The target is deoxyribose-phosphate aldolase from a candidate division WOR-3 bacterium: MEEIKNFNKYIDHTILRPEATKQEIIQVCQEAIKYNFATCFLPPCYLKLAKEILKDSQVKLGAPISFPFGYQDTEIKVLETKKAIEEGAEEIDMVINISYLKSKEYDKLLEDISRVVEAAKPYGVKVIVETCYLTREEKIKILEIAIKAGCEYIKTSTGFGPKGAELEDIRLFKELAKDKIKIKASGGIRTYLQAKNLIIAGASRIGTSAGVKIMNEYLNLIGREK

The starting binder is a 117-residue nanobody: DVQLVESGGGVVQPGGSLRLSCVASGYKFSYFIFGWYRQAPGKEREKVAHILIDGSTNYADSAKGRFTISRDESKNTVYLQMNSLRPEDTAAYYCRAILVNNLTAYWGQGTLVTVSS

Computed backbone of the complex, before any changes:
């Protein structure tokens, strides 16, 4: 057996479509409780509702910040972060300012991330770097900056870009970061085999809207064991 | 306080049929995935069938075409319909449930099936 132990706690069960209804938000929260996922990630306008639904469970509430484009003003990112935590978020996934990275504005990029990390305390921040837009050299650079800023995770993708998680990006991050920062894979992850391979490559969290399907595939595999 | 109680075992002639039942209690039925396992004297326990929350089923090669796993949520019960029984089906049959929110496995006490020529 090579199946992942405690697999349910690798899953950030996610609904971030702009047209998602209140009913769909409720269903995603209920699914996260049923399978005891790590978190439920959802639009910030539903954080108070989700907090109430999740209150007696072990599922943490997650909020996206500056999502999905990352170029909001730093002061706005800080206010967004503080508001999300006030409303019940315990995990924060912030999109980096990708334009600052591309423009080599590294001091501004570090400041932007560091301000959100400070605002999020005592909770950790996952920085979404949107790997589909980045060169290898830029992936290395943002990994360095994320570590320096004190981020808890580097996260690959918003799910709204042209590509999502790639095994080679997870391997690159794992090799270079070693144990200095954790890795979240996200975007386009729809099967247990995909999630398993990303975890083996070094991801400690999986962001997906297909959590129930993936979990049922996992349960089928462990249900076949003698 | 999860509890699984099997019933329906007995002695049957080759070619006969039996229906095993497993009543689950102590948690919401919809949170379990179920399987039937068996252990013949002197042999290791082996899977016979399982049924997932979405209703999908899987069978060991030895059971395909002869055995059917099903469930009735209104009765908190999982069934194993065993047809065309053979002497090699003689075993203690066990219900297993896995609770999907913590992945804990629970076992019933077993029910004996004897297929004698």
């Amino acid at each position: 057996m090579e199946e992942i132990k405690n697999f349910n706690k690798y899953i950030d069960h996610t609904i971030l479509r702009p047209e998602a209804t209140k009913q769909e938000i409720i269903q995603v929260c209920q699914e996260a409780i049923k399978y005891n996922f790590a978190t439920c990630f959802l639009p910030p306008c539903y954080l108070k509702l989700a907090k109430e639904i999740l209150k007696d469970s072990q599922v943490k509430l997650g909020a996206p910040i500056s999502f999905p484009f990352g170029y909001q003003d730093t002061e706005i990112k800080v206010l967004e972060t503080k508001k999300a935590i006030e409303e019940g978020a315990e995990e924060i996934d912030m999109v980096i300012n990708i334009s600052y990275l591309k423009s080599k504005e590294y001091d501004k990029l570090l400041e932007d991330i560091s301000r959100v990390v400070e605002a999020a305390k005592p909770y950790g921040v996952k920085v979404i770097v949107e790997t589909c837009y980045l060169t290898r050299e830029e992936k290395i650079k943002i990994l360095e900056i994320a570590i320096k800023a004190g981020c808890e995770y580097i996260k690959t993708s918003t799910g709204f870009g042209p590509k999502g998680a790639e095994l080679e990006d997870i391997r690159l991050f794992k090799e270079l970061a070693k144990d200095k920062i954790k890795i979240k894979a996200s975007g386009g992850i729809r099967t247990y085999l995909q999630a398993k391979n990303l975890i083996i490559a070094g991801a400690s969290r999986i962001g997906t809207s297909a959590g129930v399907k993936i979990m049922n595939e996992y349960l089928n595999l462990i249900g076949r064991e003698k | 306080d999860v509890q699984l109680v099997e019933s329906g075992g007995g002695v049957v002639q080759p070619g006969g049929s039996l229906r095993l039942s497993c009543v689950a209690s102590g948690y919401k039925f919809s949170y379990f995935i179920f399987g039937w396992y068996r252990q013949a004297p002197g042999k290791e326990r082996e899977k016979v069938a399982h049924i997932l929350i979405d209703g999908s089923t899987n069978y060991a090669d030895s059971a395909k075409g002869r055995f059917t796993i099903s469930r009735d949520e209104s009765k908190n019960t999982v069934y194993l319909q065993m047809n065309s029984l053979r002497p090699e089906d003689t075993a203690a049959y066990y219900c297993r449930a896995i609770l999907v929110n913590n992945l804990t496995a629970y076992w019933g006490q077993g029910t004996l099936v004897t297929v004698s020529s």

The site consists of helical surface around target K34, Y35 and Y218 to N220, plus the neighboring loop residue N36 and the C-terminal tail from I222 onward. The nanobody's CDR1 meets K34 and L219, CDR2 meets Y35 and N220, CDR3 stretches between N36 and the tail, and framework residues lie against G223 and R224. Residues are numbered sequentially along each chain, without an antibody numbering scheme.

All structures and binding effects here are computed, not measured. Each mutant is built on, and compared with, the best design so far, called the parent.

Predicted binding deteriorates after the nanobody mutations S30E and L52Y. In the parent, S30 in CDR1 only grazes target K34, while L52 in CDR2 rests on target N220. A glutamate near a lysine looks attractive on paper, but the mutant cannot be placed reliably on the target, so there are no new contacts to show which mutation is responsible. Both are dropped.

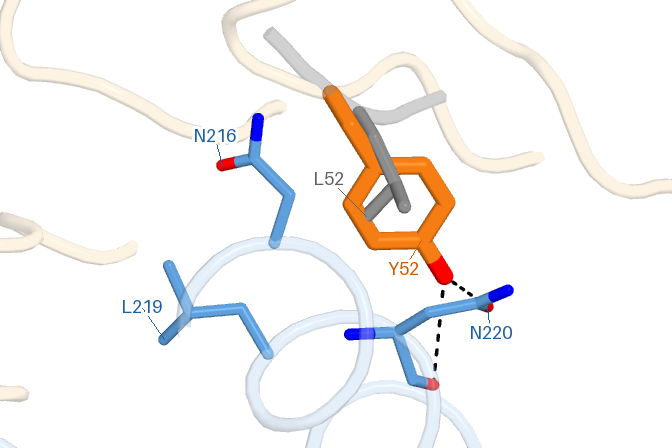
Close-up of L52Y, with the old side chain in gray, the new one in orange, and target N216, L219 and N220 in blue. The close-ups each come from a single predicted structure, whose polar contacts are dashed; only those that persist from model to model count as bonds in the text.

The model says N101S, in CDR3, strengthens the interface. The backbone at this position trades a hydrogen bond with target N36 for one with target N8, and framework K47 replaces Y37 in bonding to the backbone of target G223. Since position 101 bonds through its main chain, serine may help by letting the loop settle differently. This mutant becomes the parent.

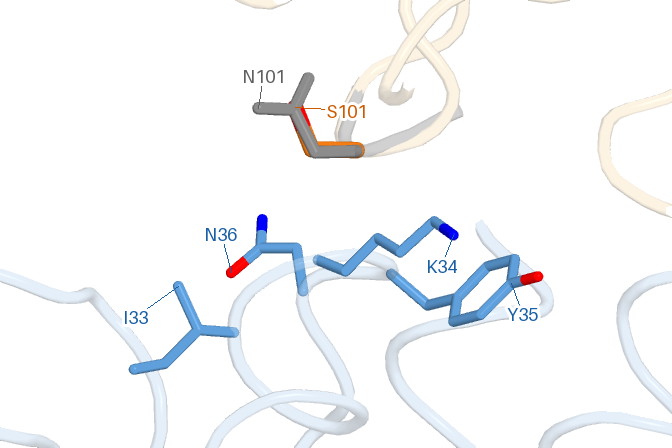
N101S beside target I33, K34, Y35 and N36.

Introducing L52D and S101G keeps the predicted affinity about where it is. Aspartate lies against target N220 as leucine does, and glycine retains the backbone hydrogen bond to target N8 while adding one to N36. Neither the leucine nor the serine side chain seems essential, although the two changes could be offsetting each other. The parent stays.

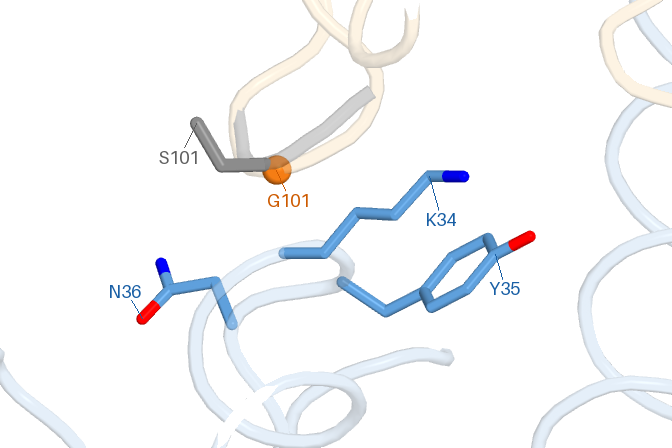
S101G with target K34, Y35 and N36.

According to the prediction, the mutant carrying Y31I and L103M binds worse than the parent. Before the change, Y31 in CDR1 leans on target K34 and L103 in CDR3 on target Y218; afterward, no dependable pose emerges. A tyrosine ring offers a broad face to lysine's hydrocarbon chain, which isoleucine may fail to replace, but the methionine could also be the cause. Neither is kept.

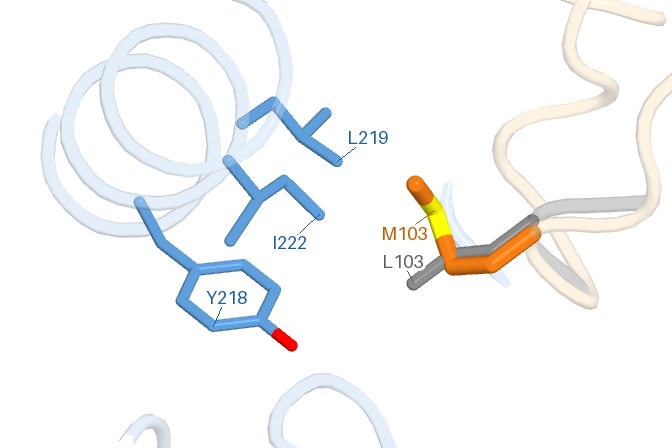
L103M near target Y218, L219 and I222.

With Y31L and I33V, the modelled association is weaker than the parent's. Both mutations shrink CDR1 side chains that touch the target, Y31 at K34 and I33 at L219, and the mutant's placement is again too uncertain to read. Losing the tyrosine is common to this mutant and the previous one, which suggests that the ring matters, though neither tests it alone. The parent is unchanged.

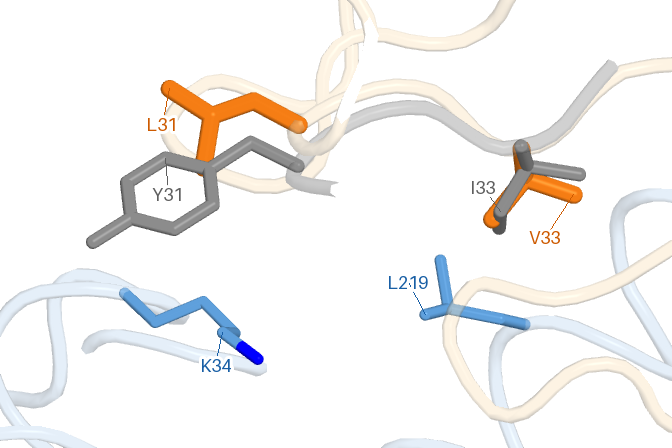
Y31L and I33V with target K34 and L219.

Computed binding remains comparable after I33W and H50Y. Tryptophan extends the contact at position 33 from target L219 to I222 and G223, and binder K47 picks up target K226, touching it and bonding to its backbone. In CDR2, tyrosine still lies against target G223 and R224 but lacks histidine's hydrogen bond to N220. The gains and the loss may cancel, and the pair is not carried forward.

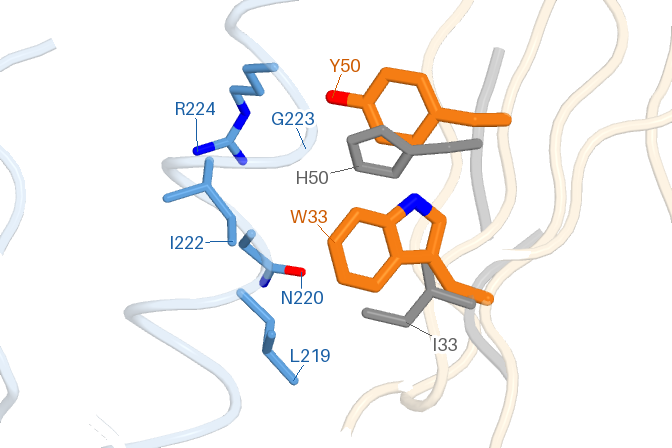
H50Y and I33W alongside target L219, N220, I222, G223 and R224.

In the model, L103P weakens the interface. Proline keeps the contact with target Y218 and adds L219. Elsewhere, binder I98 meets target I222 and binder Y37 bonds to the backbone of target E225, while binder K47 loses its bond to G223. These contacts do not readily explain the decline. Proline restricts the backbone and removes an amide hydrogen, which may not suit this part of CDR3. Leucine stays.

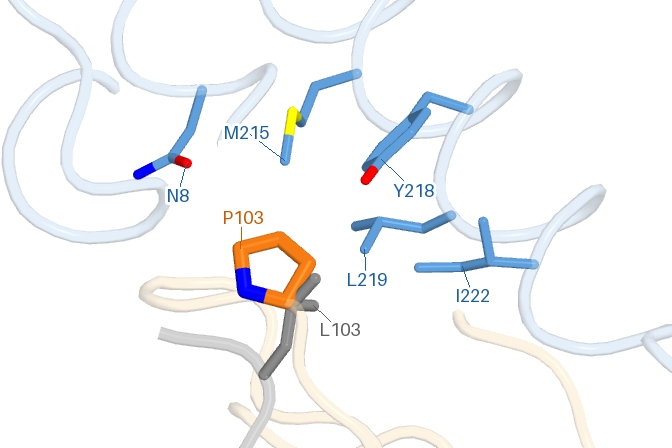
L103P among target N8, M215, Y218, L219 and I222.

Introducing L52F and N58D into CDR2 raises the predicted affinity. Where leucine touches target N220, phenylalanine spreads across L219, N220, G223 and R224. Position 58 goes from brushing target R224 to lying against it in a salt bridge, although binder K47 gives up its hydrogen bond to G223. A broader nonpolar surface and a complementary charge are both plausible benefits, and their shares cannot be separated. Both mutations join N101S in the parent.

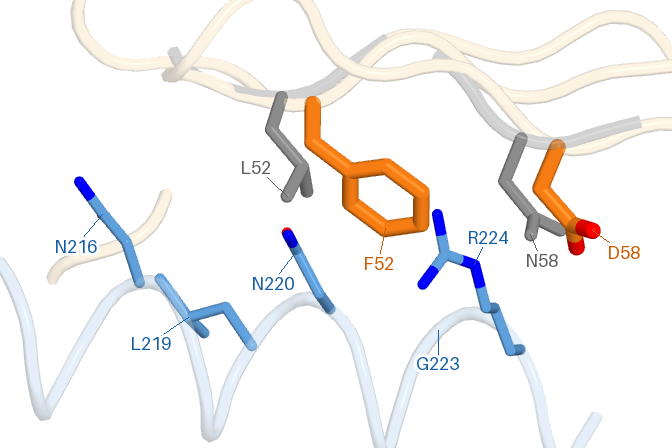
L52F and N58D with target N216, L219, N220, G223 and R224.

The D58W mutant is predicted to bind less well than this parent. Tryptophan still rests on target R224, but the salt bridge is gone, and a new hydrogen bond from binder K47 to that arginine's backbone apparently does not compensate. A small acidic side chain seems to suit this spot better than a bulky aromatic one, and D58 is retained.

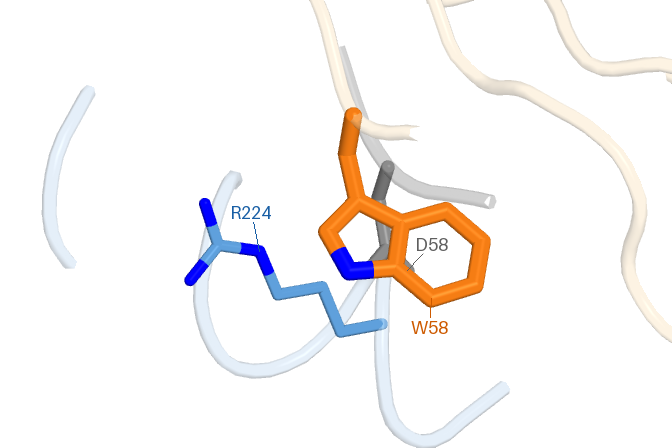
D58W next to target R224.

In the K28P mutant, the computed interaction is weaker than in the parent. Neither lysine nor proline at this CDR1 position makes a lasting contact with the target, so the interface offers no direct explanation. Proline might alter the shape of the loop that presents Y31 and I33. The lysine remains.

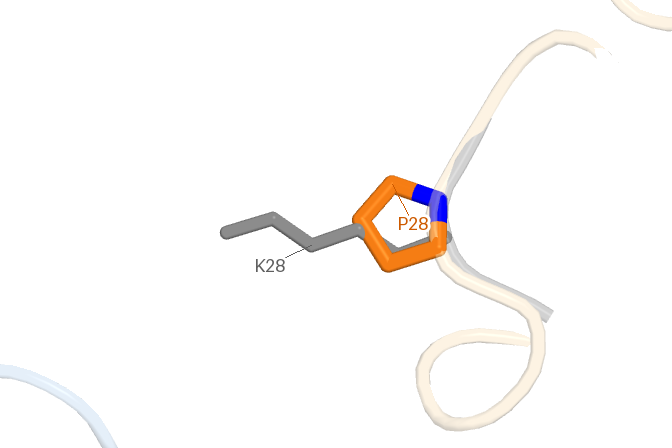
K28P, with no target residue close enough to be drawn.

Predicted binding improves greatly after I33A and I53P. Alanine only skims target L219, which isoleucine presses against, while position 53 in CDR2 stays at the fringe of target K34, Y35 and N216 with either residue. The larger change is that the nanobody shifts on the target. Framework Y37 now meets target R224 and framework R45 meets target K226, while binder D58 leaves R224, losing its salt bridge, and binder K47 brings its own positive charge near that arginine.

These contacts alone do not account for so large a gain. Perhaps less bulk at 33, a stiffer backbone at 53, or both allow a better overall fit. The pair is carried forward.

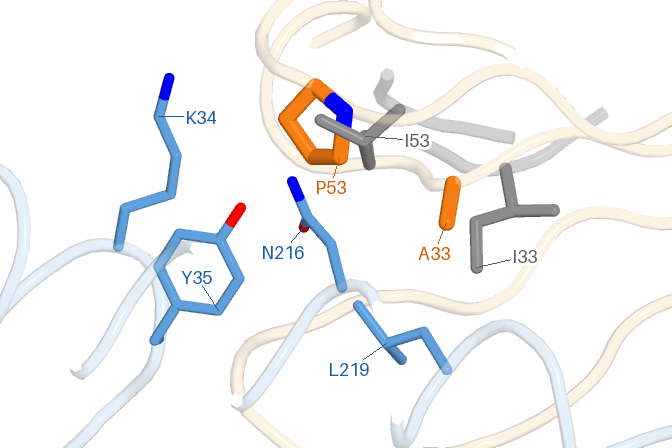
I53P and I33A with target K34, Y35, N216 and L219.

The model has F52K and D54E weakening the interface severely. In the shifted parent, F52 covers target N216, L219 and N220. Lysine keeps N216 and forms a hydrogen bond with N220, but no longer touches L219. Binder H50 and D58 both lose their own bonds to N220, and R45 parts from target K226. Position 54 bonds to target N216 with either acid, so suspicion falls more on the lysine, which may disrupt the arrangement around N220, though it is not tested alone. Both mutations are discarded.

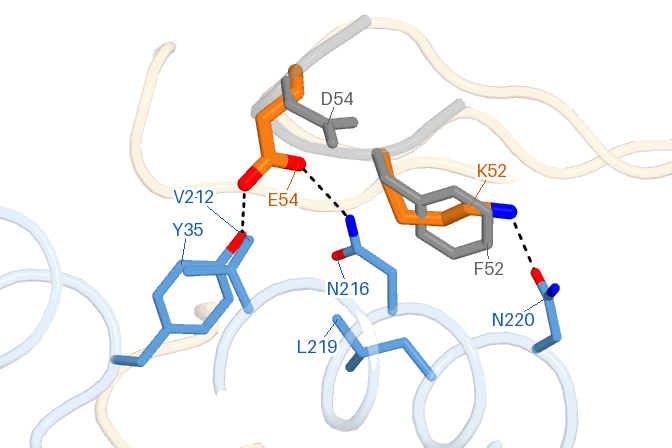
F52K and D54E near target Y35, V212, N216, L219 and N220.

Putting S101D and L103F into CDR3 sharply lowers the expected affinity. The parent's S101 now makes backbone hydrogen bonds to target N8 and N36; aspartate keeps the former but merely touches N36. Phenylalanine retains target N8, Y218 and I222, gives up N6 and reaches M215 and L219. Binder I98 loses L219, and framework Y37 and R45 come away from target R224 and K226, although Y37 and binder R96 gain bonds to the backbone of G223. The larger ring or the new charge may push CDR3 out of position. The parent stands.

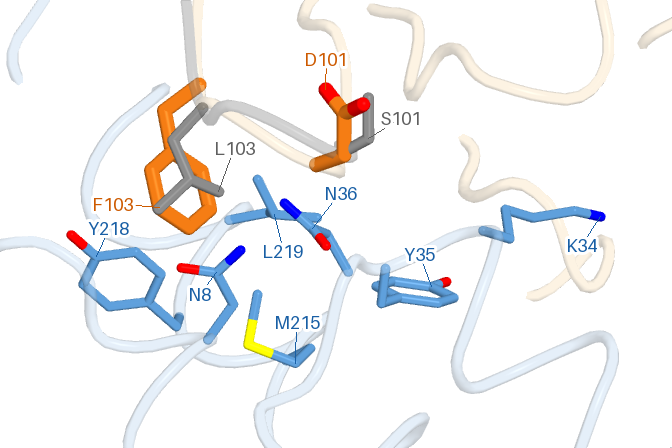
L103F and S101D with target N8, K34, Y35, N36, M215, Y218 and L219.

By the prediction, the mutant with I98L and S101K binds far worse than the parent. The mutated residues keep their partners: L98 touches target L219 and I222, and the K101 backbone bonds to target N8 and N36. The losses lie elsewhere, as binder L103 leaves target N6 and N8 and binder R45 leaves K226, while K47 gains a hydrogen bond to target N220. Altered branching at 98 or a long, charged side chain at 101 may displace the loop, but the contacts hardly explain the size of the drop. Neither mutation is adopted.

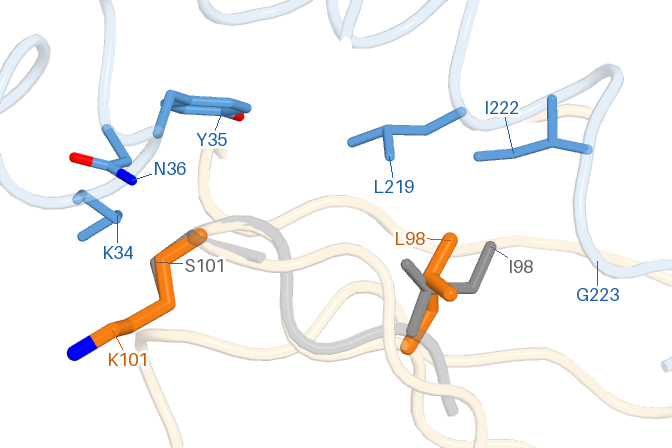
S101K and I98L with target K34, Y35, N36, L219, I222 and G223.

The best design overall carries I33A, L52F, I53P, N58D and N101S. It has a confidently modelled interface and is predicted to bind far better than the starting nanobody.

Its sequence is: DVQLVESGGGVVQPGGSLRLSCVASGYKFSYFAFGWYRQAPGKEREKVAHIFPDGSTDYADSAKGRFTISRDESKNTVYLQMNSLRPEDTAAYYCRAILVSNLTAYWGQGTLVTVSS

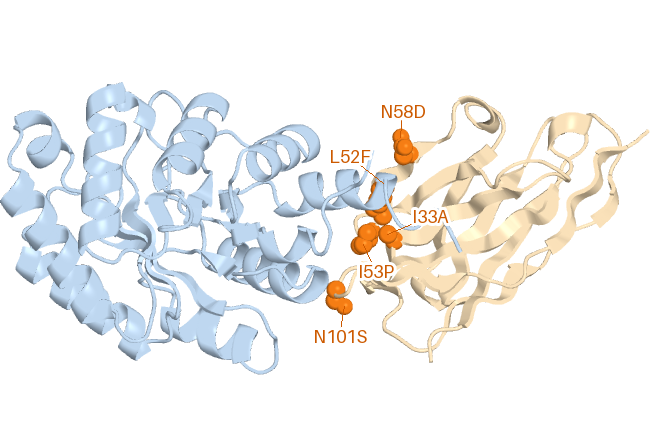
The whole final complex, with the target in pale blue, the binder in pale orange and the side chains that differ from the start as orange spheres.

Against this target, the predictions favor nonpolar cover over Y218, L219 and I222, bordered by hydrogen bonds to asparagines. In the binder's CDR3, aliphatic I98, V100 and L103 supply much of that cover, while a small, neutral residue at 101 presents its backbone to target N8 and N36. In CDR2, they favor phenylalanine at 52, with H50 and D58 bonding to target N220 and D54 to target N216. Alanine at 33 and proline at 53 are favored as a pair, despite making little contact. Around the edge, binder Y31 lies on target K34, and framework Y37, R45, K47 and W107 receive the target's tail.

The predictions argue against proline at binder positions 28 and 103 and tryptophan at 58. With less certainty, because these changes come in pairs, they also discourage replacing Y31 with an aliphatic residue, putting lysine or tyrosine at 52, placing either charge at 101, or swapping out I98 or L103. Extra contact is a poor guide here, since the step with the greatest predicted gain makes side chains smaller.